Nanobody design against a bacterial sugar ABC transporter permease

The starting design was a nanobody modelled with its three CDR loops against a helix and a neighbouring strand of a bacterial sugar ABC transporter permease, possibly just one domain of that protein. All structures and binding outcomes described here were computed, not measured. Residues are numbered sequentially along each chain, without an antibody numbering scheme.

Target sequence: MANTSNVKLTIAFTDLDWDDEERETEAQRLLAEMFELDEVENVYRPLDPHPPEGNKALGGFLVGLLTAEVSAGNAKKLCGFLGDRLSGKSIELEVEANGRKLKVKANSREELAAAVEAAQKFVTG

Starting nanobody: QVQLQESGGGLVAAGGSLRLSCAASGNTSGIYLMGWYRQAPGKERELVASISSVGRTNYADSVKGRFTISRDNAKNTVYLAMASLKPEDTAVYYCAAVDLSLLSKSALSPEAWQYWGQGTQVTVSS

Predicted structure:
Amino acid sequence: MANTSNVKLTIAFTDLDWDDEERETEAQRLLAEMFELDEVENVYRPLDPHPPEGNKALGGFLVGLLTAEVSAGNAKKLCGFLGDRLSGKSIELEVEANGRKLKVKANSREELAAAVEAAQKFVTG
Amino acid sequence: QVQLQESGGGLVAAGGSLRLSCAASGNTSGIYLMGWYRQAPGKERELVASISSVGRTNYADSVKGRFTISRDNAKNTVYLAMASLKPEDTAVYYCAAVDLSLLSKSALSPEAWQYWGQGTQVTVSS
């Protein structure tokens, strides 16, 4: 029961047609949606280690990035969720578990599912 | 740039009820999660209940079944209905809120909350 390792997924929007404001808006939208999912154990915005100084900084977050933690058994469901929301968008994923990391890119729902499955086998296997 | 103002605290006999309110003002459009903490003398501040903008709630085990959190998004106000009050519920109750941009699902510690009210005293006499 308590021996299942969580998988950490860091999601970056790499679509060439988006500017930083569009990437940030989508990251915030996805954050709110993932916050409400029982399958997601944690979700947050990764902090920029060197945030901009000044009164009008956009905040200390890495623009357009989102980190989610899920159980290994729920990673496939999260993949389906992402595919449904990211239709036609280009994303980069970093999958981390058990001290292992794998970075993958996906431009379609099918590529995303294949990439997450392969990464999950690598980090759990 | 968000201000939180609690009201509704007071003295109540054990077994009684109180309803706390917390009104948010200022630039409130980004607030996603609101909640209540309490701090008894000599103890650490602890989460009592939280509610998201879509109505998802969480409760401390010690208050489940007795307390109900609710939220009126149009008024930017969160409520805590407290029933079957016990002397151990005596504490200062603090309203707290966090903007969507700072949101974390595992926000279990007070440091994760961005905005805080001044607190309202609840005293339950035996």
């Amino acid at each position: 029961m308590a021996n299942t390792s969580n998988v950490k997924l860091t999601i970056a929007f790499t679509d060439l047609d988006w500017d930083d404001e569009e990437r940030e808006t989508e990251a915030q939208r996805l954050l709110a949606e993932m916050f409400e999912l029982d399958e997601v154990e944690n979700v947050y915005r990764p902090l920029d280690p060197h945030p901009p100084e000044g009164n009008k900084a956009l905040g200390g977050f890495l623009v357009g990035l989102l980190t989610a933690e899920v159980s290994a058994g729920n990673a496939k469901k999260l993949c389906g969720f992402l595919g449904d929301r990211l239709s036609g968008k280009s994303i980069e994923l970093e999958v981390e578990a058990n001290g292992r990391k794998l970075k993958v890119k996906a431009n379609s729902r099918e590529e995303l599912a294949a990439a997450v499955e392969a990464a999950q086998k690598f980090v759990t296997g | 740039q968000v201000q939180l103002q609690e009201s509704g605290g007071g003295l109540v006999a054990a077994g009684g009820s109180l309803r706390l309110s917390c009104a948010a003002s200022g630039n409130t459009s980004g607030i996603y999660l609101m909640g209540w903490y309490r701090q008894a003398p000599g103890k650490e501040r602890e989460l009592v209940a939280s509610i998201s903008s879509v109505g998802r709630t969480n409760y401390a085990d010690s208050v489940k079944g007795r307390f109900t959190i609710s939220r009126d998004n149009a008024k930017n106000t969160v409520y805590l209905a407290m029933a079957s009050l016990k002397p151990e519920d005596t504490a200062v109750y603090y309203c707290a809120a966090v903007d969507l941009s700072l949101l974390s699902k595992s926000a279990l510690s007070p440091e994760a909350w961005q905005y805080w009210g001044q607190g309202t005293q609840v005293t339950v006499s035996s």

The binder's Tyr32 and Leu33 in CDR1 and Leu100 and Leu103 in CDR3 covered the target helix at Gln28, Leu31, Ala32 and Phe35. From CDR2, Ser52, Val54 and Arg56 gathered around the target's Glu36, with Arg56 also forming a salt bridge to Asp38. Elsewhere in CDR3, Leu102 rested on the target's Phe61, while Lys105 and Ser106 hydrogen-bonded to the strand at Asn42 and Val43. Every replacement below was in the binder.

The first mutant combined Tyr32→Phe and Leu100→Ile, and the predicted outcome was a large loss of binding. Tyr32 had hydrogen-bonded to the target's Glu36, which a ring without a hydroxyl cannot do, and isoleucine moved a branch closer to the backbone where Leu100 met the helix. No reliable binding pose emerged, so neither replacement could be singled out.

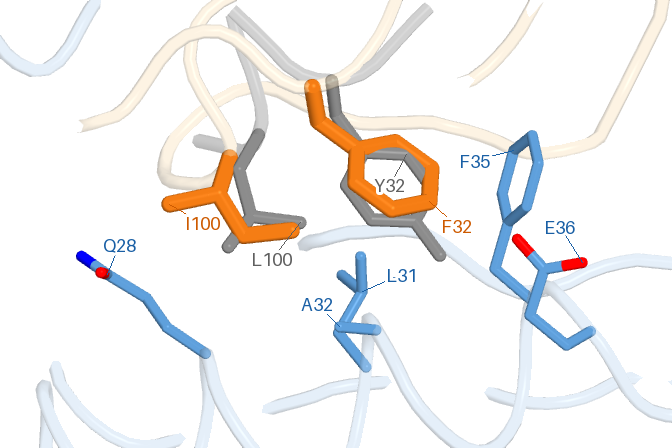
Tyr32→Phe and Leu100→Ile beside target Gln28, Leu31, Ala32, Phe35 and Glu36, with old side chains gray, new ones orange and target residues blue. Only one of the repeated predictions is pictured each time, with dashes for its possible hydrogen bonds; the text goes by what most predictions agree on, which may be fewer bonds.

With Tyr32→Phe, Leu102→Arg and Ser104→Pro, affinity was expected to fall sharply. Besides removing the hydroxyl, this put a charge where leucine had met the target's Phe61 and constrained CDR3 at a serine that only brushed the target. The new contacts could not be placed with confidence.

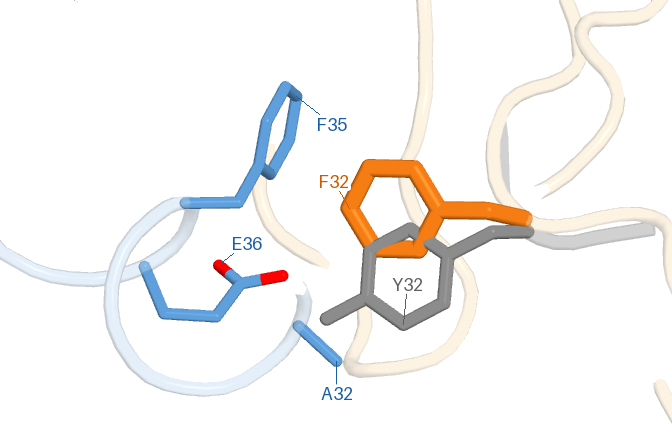
Tyr32→Phe overlaid on the earlier pose, near target Ala32, Phe35 and Glu36.

A mutant carrying only Leu102→Arg and Ser104→Pro was predicted to bind far more loosely than the start. It had no dependable pose even with Tyr32 intact, so the two CDR3 replacements were enough to unsettle this version of the binder.

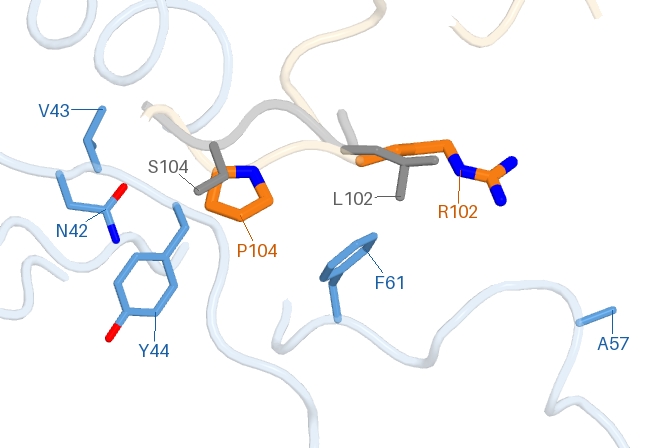
Leu102→Arg and Ser104→Pro with target Asn42, Val43, Tyr44 and Phe61.

Swapped into the starting design, Leu100→Ile and Leu102→Arg boosted predicted binding. Ile100 kept the target's Gln28 and Ala32 but lost Leu31, and Arg102 gave up Phe61 without finding a steady partner. These thinner contacts did not explain the gain. Both replacements were carried forward in what became the best design so far.

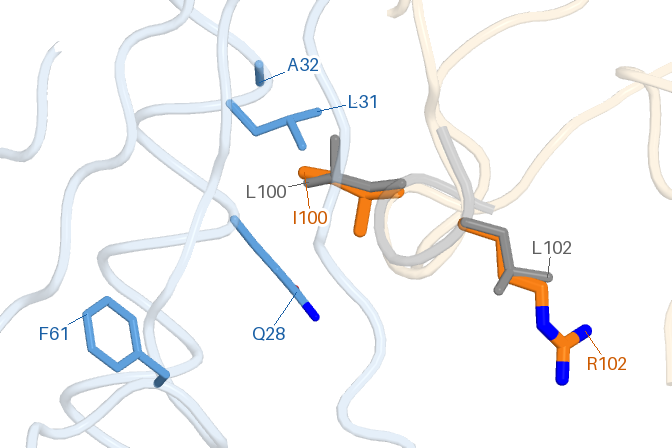
Leu100→Ile and Leu102→Arg with target Gln28, Leu31, Ala32 and Phe61.

Adding Tyr32→Phe and Ser104→Arg brought a large computed loss of binding. The hydrogen bond from position 32 to the target's Glu36 was again impossible, and a long, charged side chain replaced a small serine close to Phe35 and the strand. Crowding may have contributed, but there was no trustworthy pose to check.

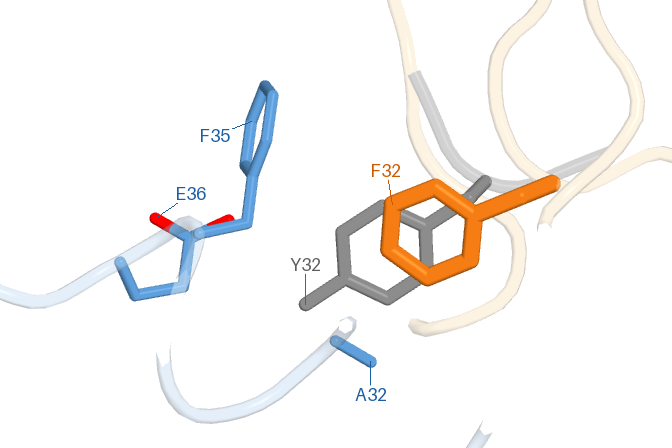
Tyr32→Phe with target Ala32, Phe35 and Glu36.

For Arg56→Asn with Lys105→Tyr, affinity was expected to drop steeply. Arg56 had paired with the target's Asp38, while Lys105 had hydrogen-bonded to the backbone of Phe35, Leu37 and Val40. Removing both positive charges beside an acidic patch plausibly explained why no convincing complex formed.

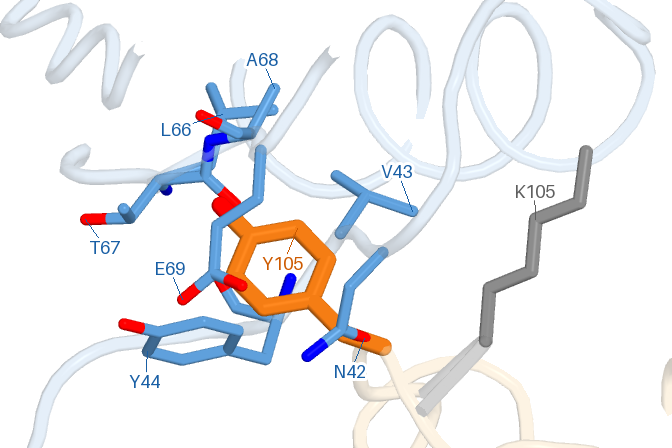
Lys105→Tyr overlaid on the earlier pose, near target Asn42, Val43, Tyr44 and Glu69.

The mutant with Tyr32→Phe, Val54→Gly and Ser104→Pro was predicted to bind much more tightly, and it became the best design so far. Phe32 stayed on the target's Ala32 and Phe35 without the bond to Glu36. Gly54 only grazed Glu36, against which valine had packed, and Pro104 lay lightly against Tyr44 and Phe61.

The larger changes were nearby. The binder's Ser52 and Arg56 gained packing against Phe35, and Arg56 added a hydrogen bond to the backbone of Leu37. Lys105 left Phe35 and Leu37 and now lay on Tyr44, forming a salt bridge with Glu69. Removing the valine may have let CDR2 settle closer, although Gly54 was never tested alone. Phe32 and Pro104 had both appeared in much weaker mutants, so their effects seemed to depend on the surrounding residues.

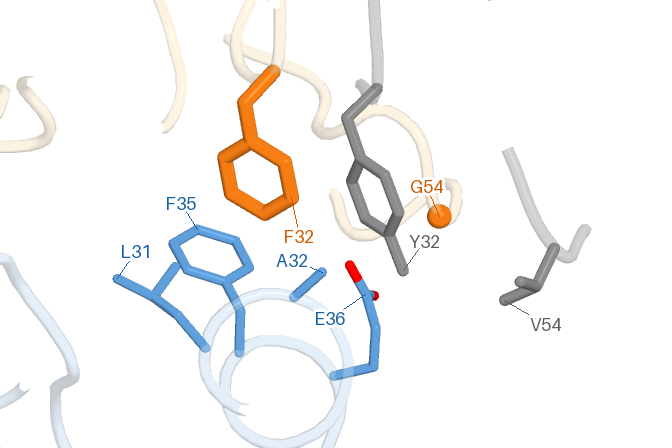
Tyr32→Phe and Val54→Gly with target Leu31, Ala32, Phe35 and Glu36.

Introduced into this design, Arg56→Phe and Lys105→Tyr severely impaired predicted binding and left the pose uncertain. Aromatic rings could offer packing, but could not reproduce the salt bridges to the target's Asp38 and Glu69 or arginine's side-chain hydrogen bonds. Because both positions changed together, their separate importance remained unknown.

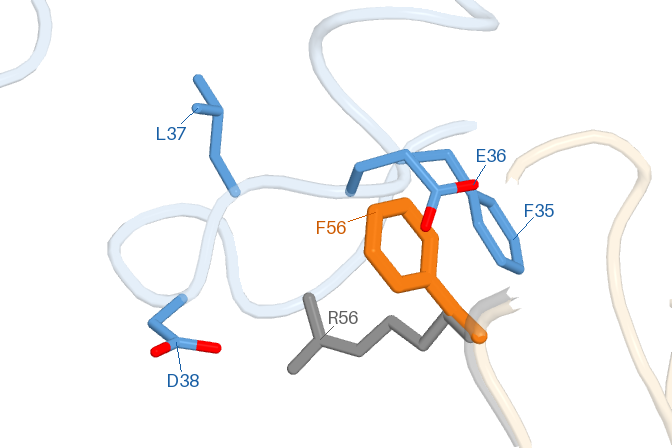
Arg56→Phe overlaid on the earlier pose, near target Phe35, Glu36, Leu37 and Asp38.

The modelled outcome of Leu33→Val and Ser52→Tyr was a large loss of binding. Both original residues had touched the target's Phe35, and Ser52 had also hydrogen-bonded to Glu36. No reliable pose was found, but valine may have been too short to reach the ring and tyrosine too large for the serine's space.

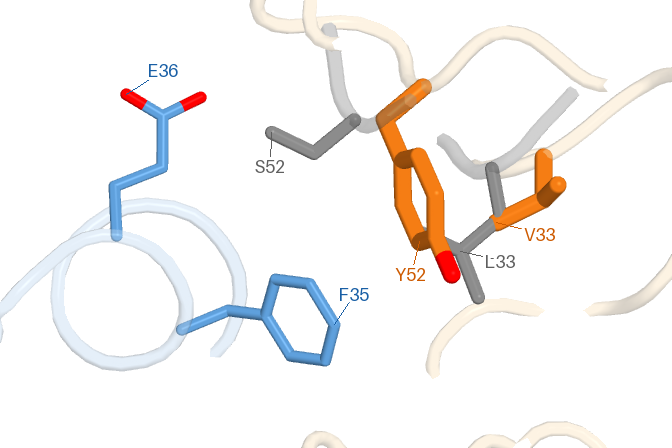
Leu33→Val and Ser52→Tyr with target Phe35 and Glu36.

With Phe32→Lys, Gly54→Lys and Arg102→Met, expected affinity decreased greatly, and the binder could not be placed confidently. Lysines near the target's Glu36 might look complementary, but one cost the aromatic packing on Ala32 and Phe35 and the other refilled the space opened by glycine. Methionine also replaced an arginine that by now rested on Phe61.

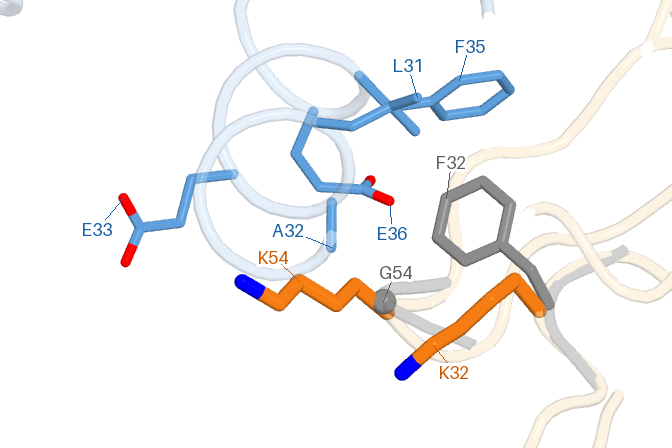
Phe32→Lys and Gly54→Lys overlaid on the earlier pose, near target Ala32, Glu33, Phe35 and Glu36.

The Ser52→Leu and Arg102→Leu mutant was predicted to bind far more loosely, with no dependable pose. Leucine at 102 had met the target's Phe61 in the starting design, so suspicion fell more on position 52, where added bulk replaced the hydroxyl that bonded to Glu36. The pairing left that unproven.

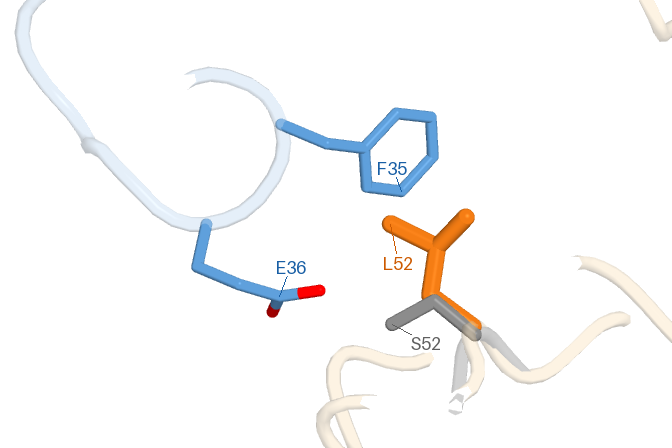
Ser52→Leu overlaid on the earlier pose, near target Phe35 and Glu36.

Together, Leu33→Gly and Ile100→Pro badly weakened computed binding. Glycine removed a side chain from the target's Phe35, while proline restricted the backbone where Ile100 had covered Gln28, Leu31 and Ala32. The lack of a credible pose was consistent with losing hydrophobic cover at both sites.

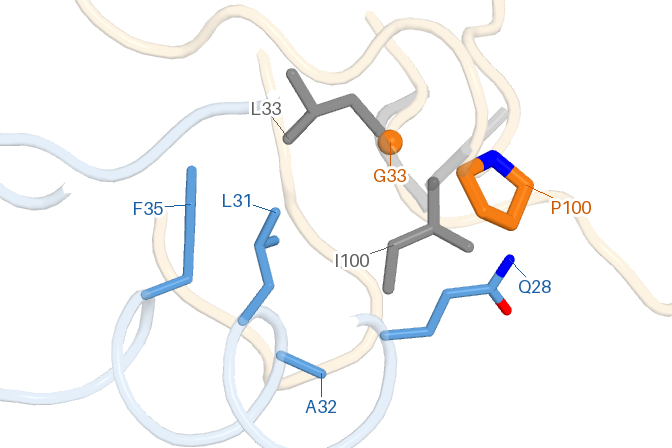
Leu33→Gly and Ile100→Pro overlaid on the earlier pose, near target Gln28, Leu31, Ala32 and Phe35.

Arg56→Asn with Ile100→Thr gave a large predicted loss of binding and no settled pose. Asparagine is shorter than arginine and cannot form the salt bridge to the target's Asp38. Threonine kept isoleucine's branching but offered a smaller, more polar surface to Leu31 and Ala32. Lys105 was retained here and was not enough to hold the complex.

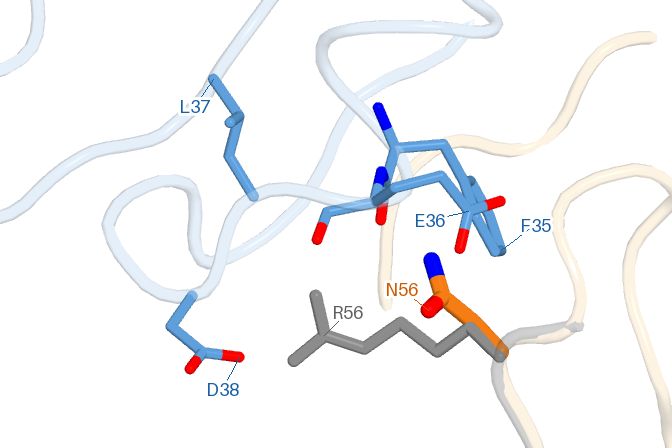
Arg56→Asn overlaid on the earlier pose, near target Phe35, Glu36, Leu37 and Asp38.

After Ser52→Arg and Ile100→Val, affinity was expected to be much lower. Valine trimmed just one carbon from the contact with the target helix. Arginine could in principle pair with the target's Glu36, but like tyrosine and leucine it was much larger than Ser52. With the pose again unresolved, limited room at 52 was a plausible common cause.

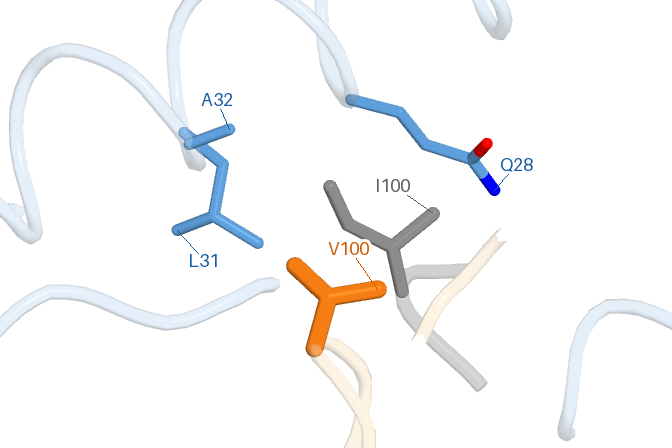
Ile100→Val with target Gln28, Leu31 and Ala32.

The mutant with Thr28→Ile, Phe32→Tyr and Ile100→Leu was predicted to bind far more weakly and had no reliable pose. The binder's Thr28, in CDR1, had made no lasting target contact, and the other two replacements restored starting residues on the helix. The old contacts did not explain the loss; the shifted interface may no longer have suited those residues, or Ile28 may have disturbed CDR1.

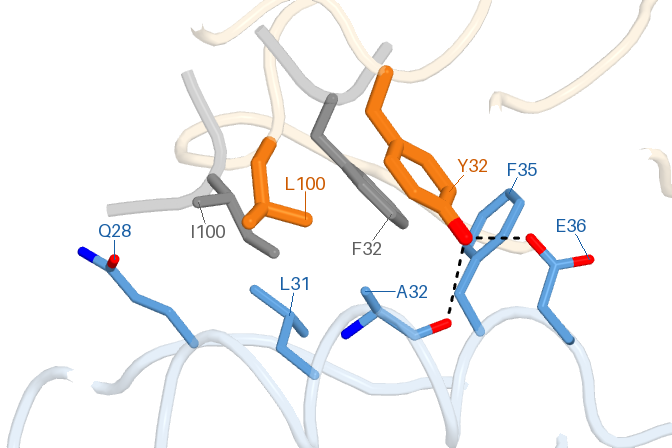
Phe32→Tyr and Ile100→Leu with target Gln28, Leu31, Ala32, Phe35 and Glu36.

Swapped into the best design so far, Val98→Ile and Ala107→Ile improved predicted binding, and both were kept. Neither CDR3 position made steady contact with the target before or after. The larger hydrophobic side chains may have supported the loop's shape, but no direct contact accounted for the gain.

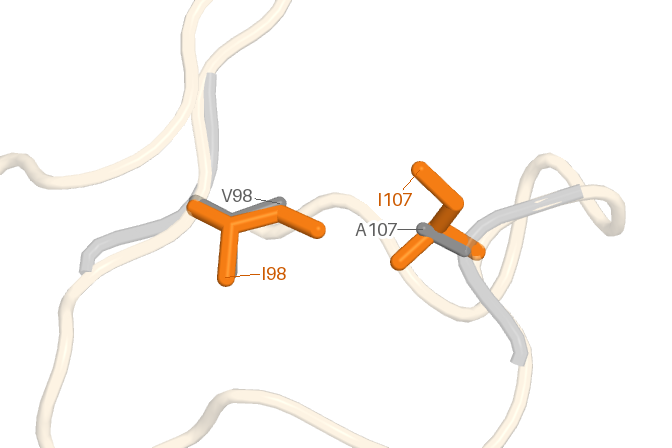
Val98→Ile and Ala107→Ile, with no target residue close enough to be drawn.

That mutant was the best overall, with a confidently modelled interface and much stronger predicted binding than the start. It carried Tyr32→Phe, Val54→Gly, Val98→Ile, Leu100→Ile, Leu102→Arg, Ser104→Pro and Ala107→Ile.

Final nanobody: QVQLQESGGGLVAAGGSLRLSCAASGNTSGIFLMGWYRQAPGKERELVASISSGGRTNYADSVKGRFTISRDNAKNTVYLAMASLKPEDTAVYYCAAIDISRLPKSILSPEAWQYWGQGTQVTVSS

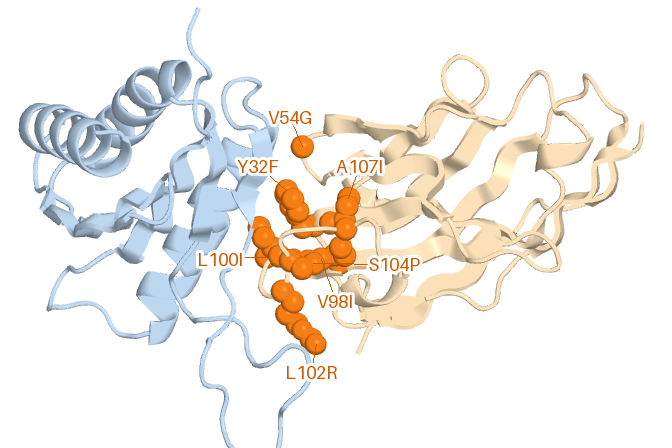
The whole final complex, with the target pale blue, the binder pale orange and side chains that differ from the start as orange spheres.

For this target, the predictions favored hydrophobic cover over Leu31, Ala32 and Phe35, supplied by the binder's Phe32, Leu33, Ile100 and Leu103. At the acidic end of that helix, they favored a small hydrogen-bonding residue at binder position 52 for Glu36, glycine at 54, and a long, positive Arg56 reaching Asp38. Along the target strand, the binder's Lys105 lay on Tyr44 and paired with Glu69 despite the like charge of nearby Lys8, and the backbones of Ile100 and Leu103 hydrogen-bonded to Arg45. The binder's Arg102 and Pro104 covered the target's Phe61, with isoleucines at 98 and 107 away from the interface.

The predictions disfavored mutants that added bulk at binder position 52, shortened the side chains at 33 or 100, put lysines at 32 and 54, or removed the positive charges at 56 and 105. Every mutant changed several residues, so these preferences are best applied as combinations, and a replacement that fared poorly in one setting may deserve another test once its neighbours have changed.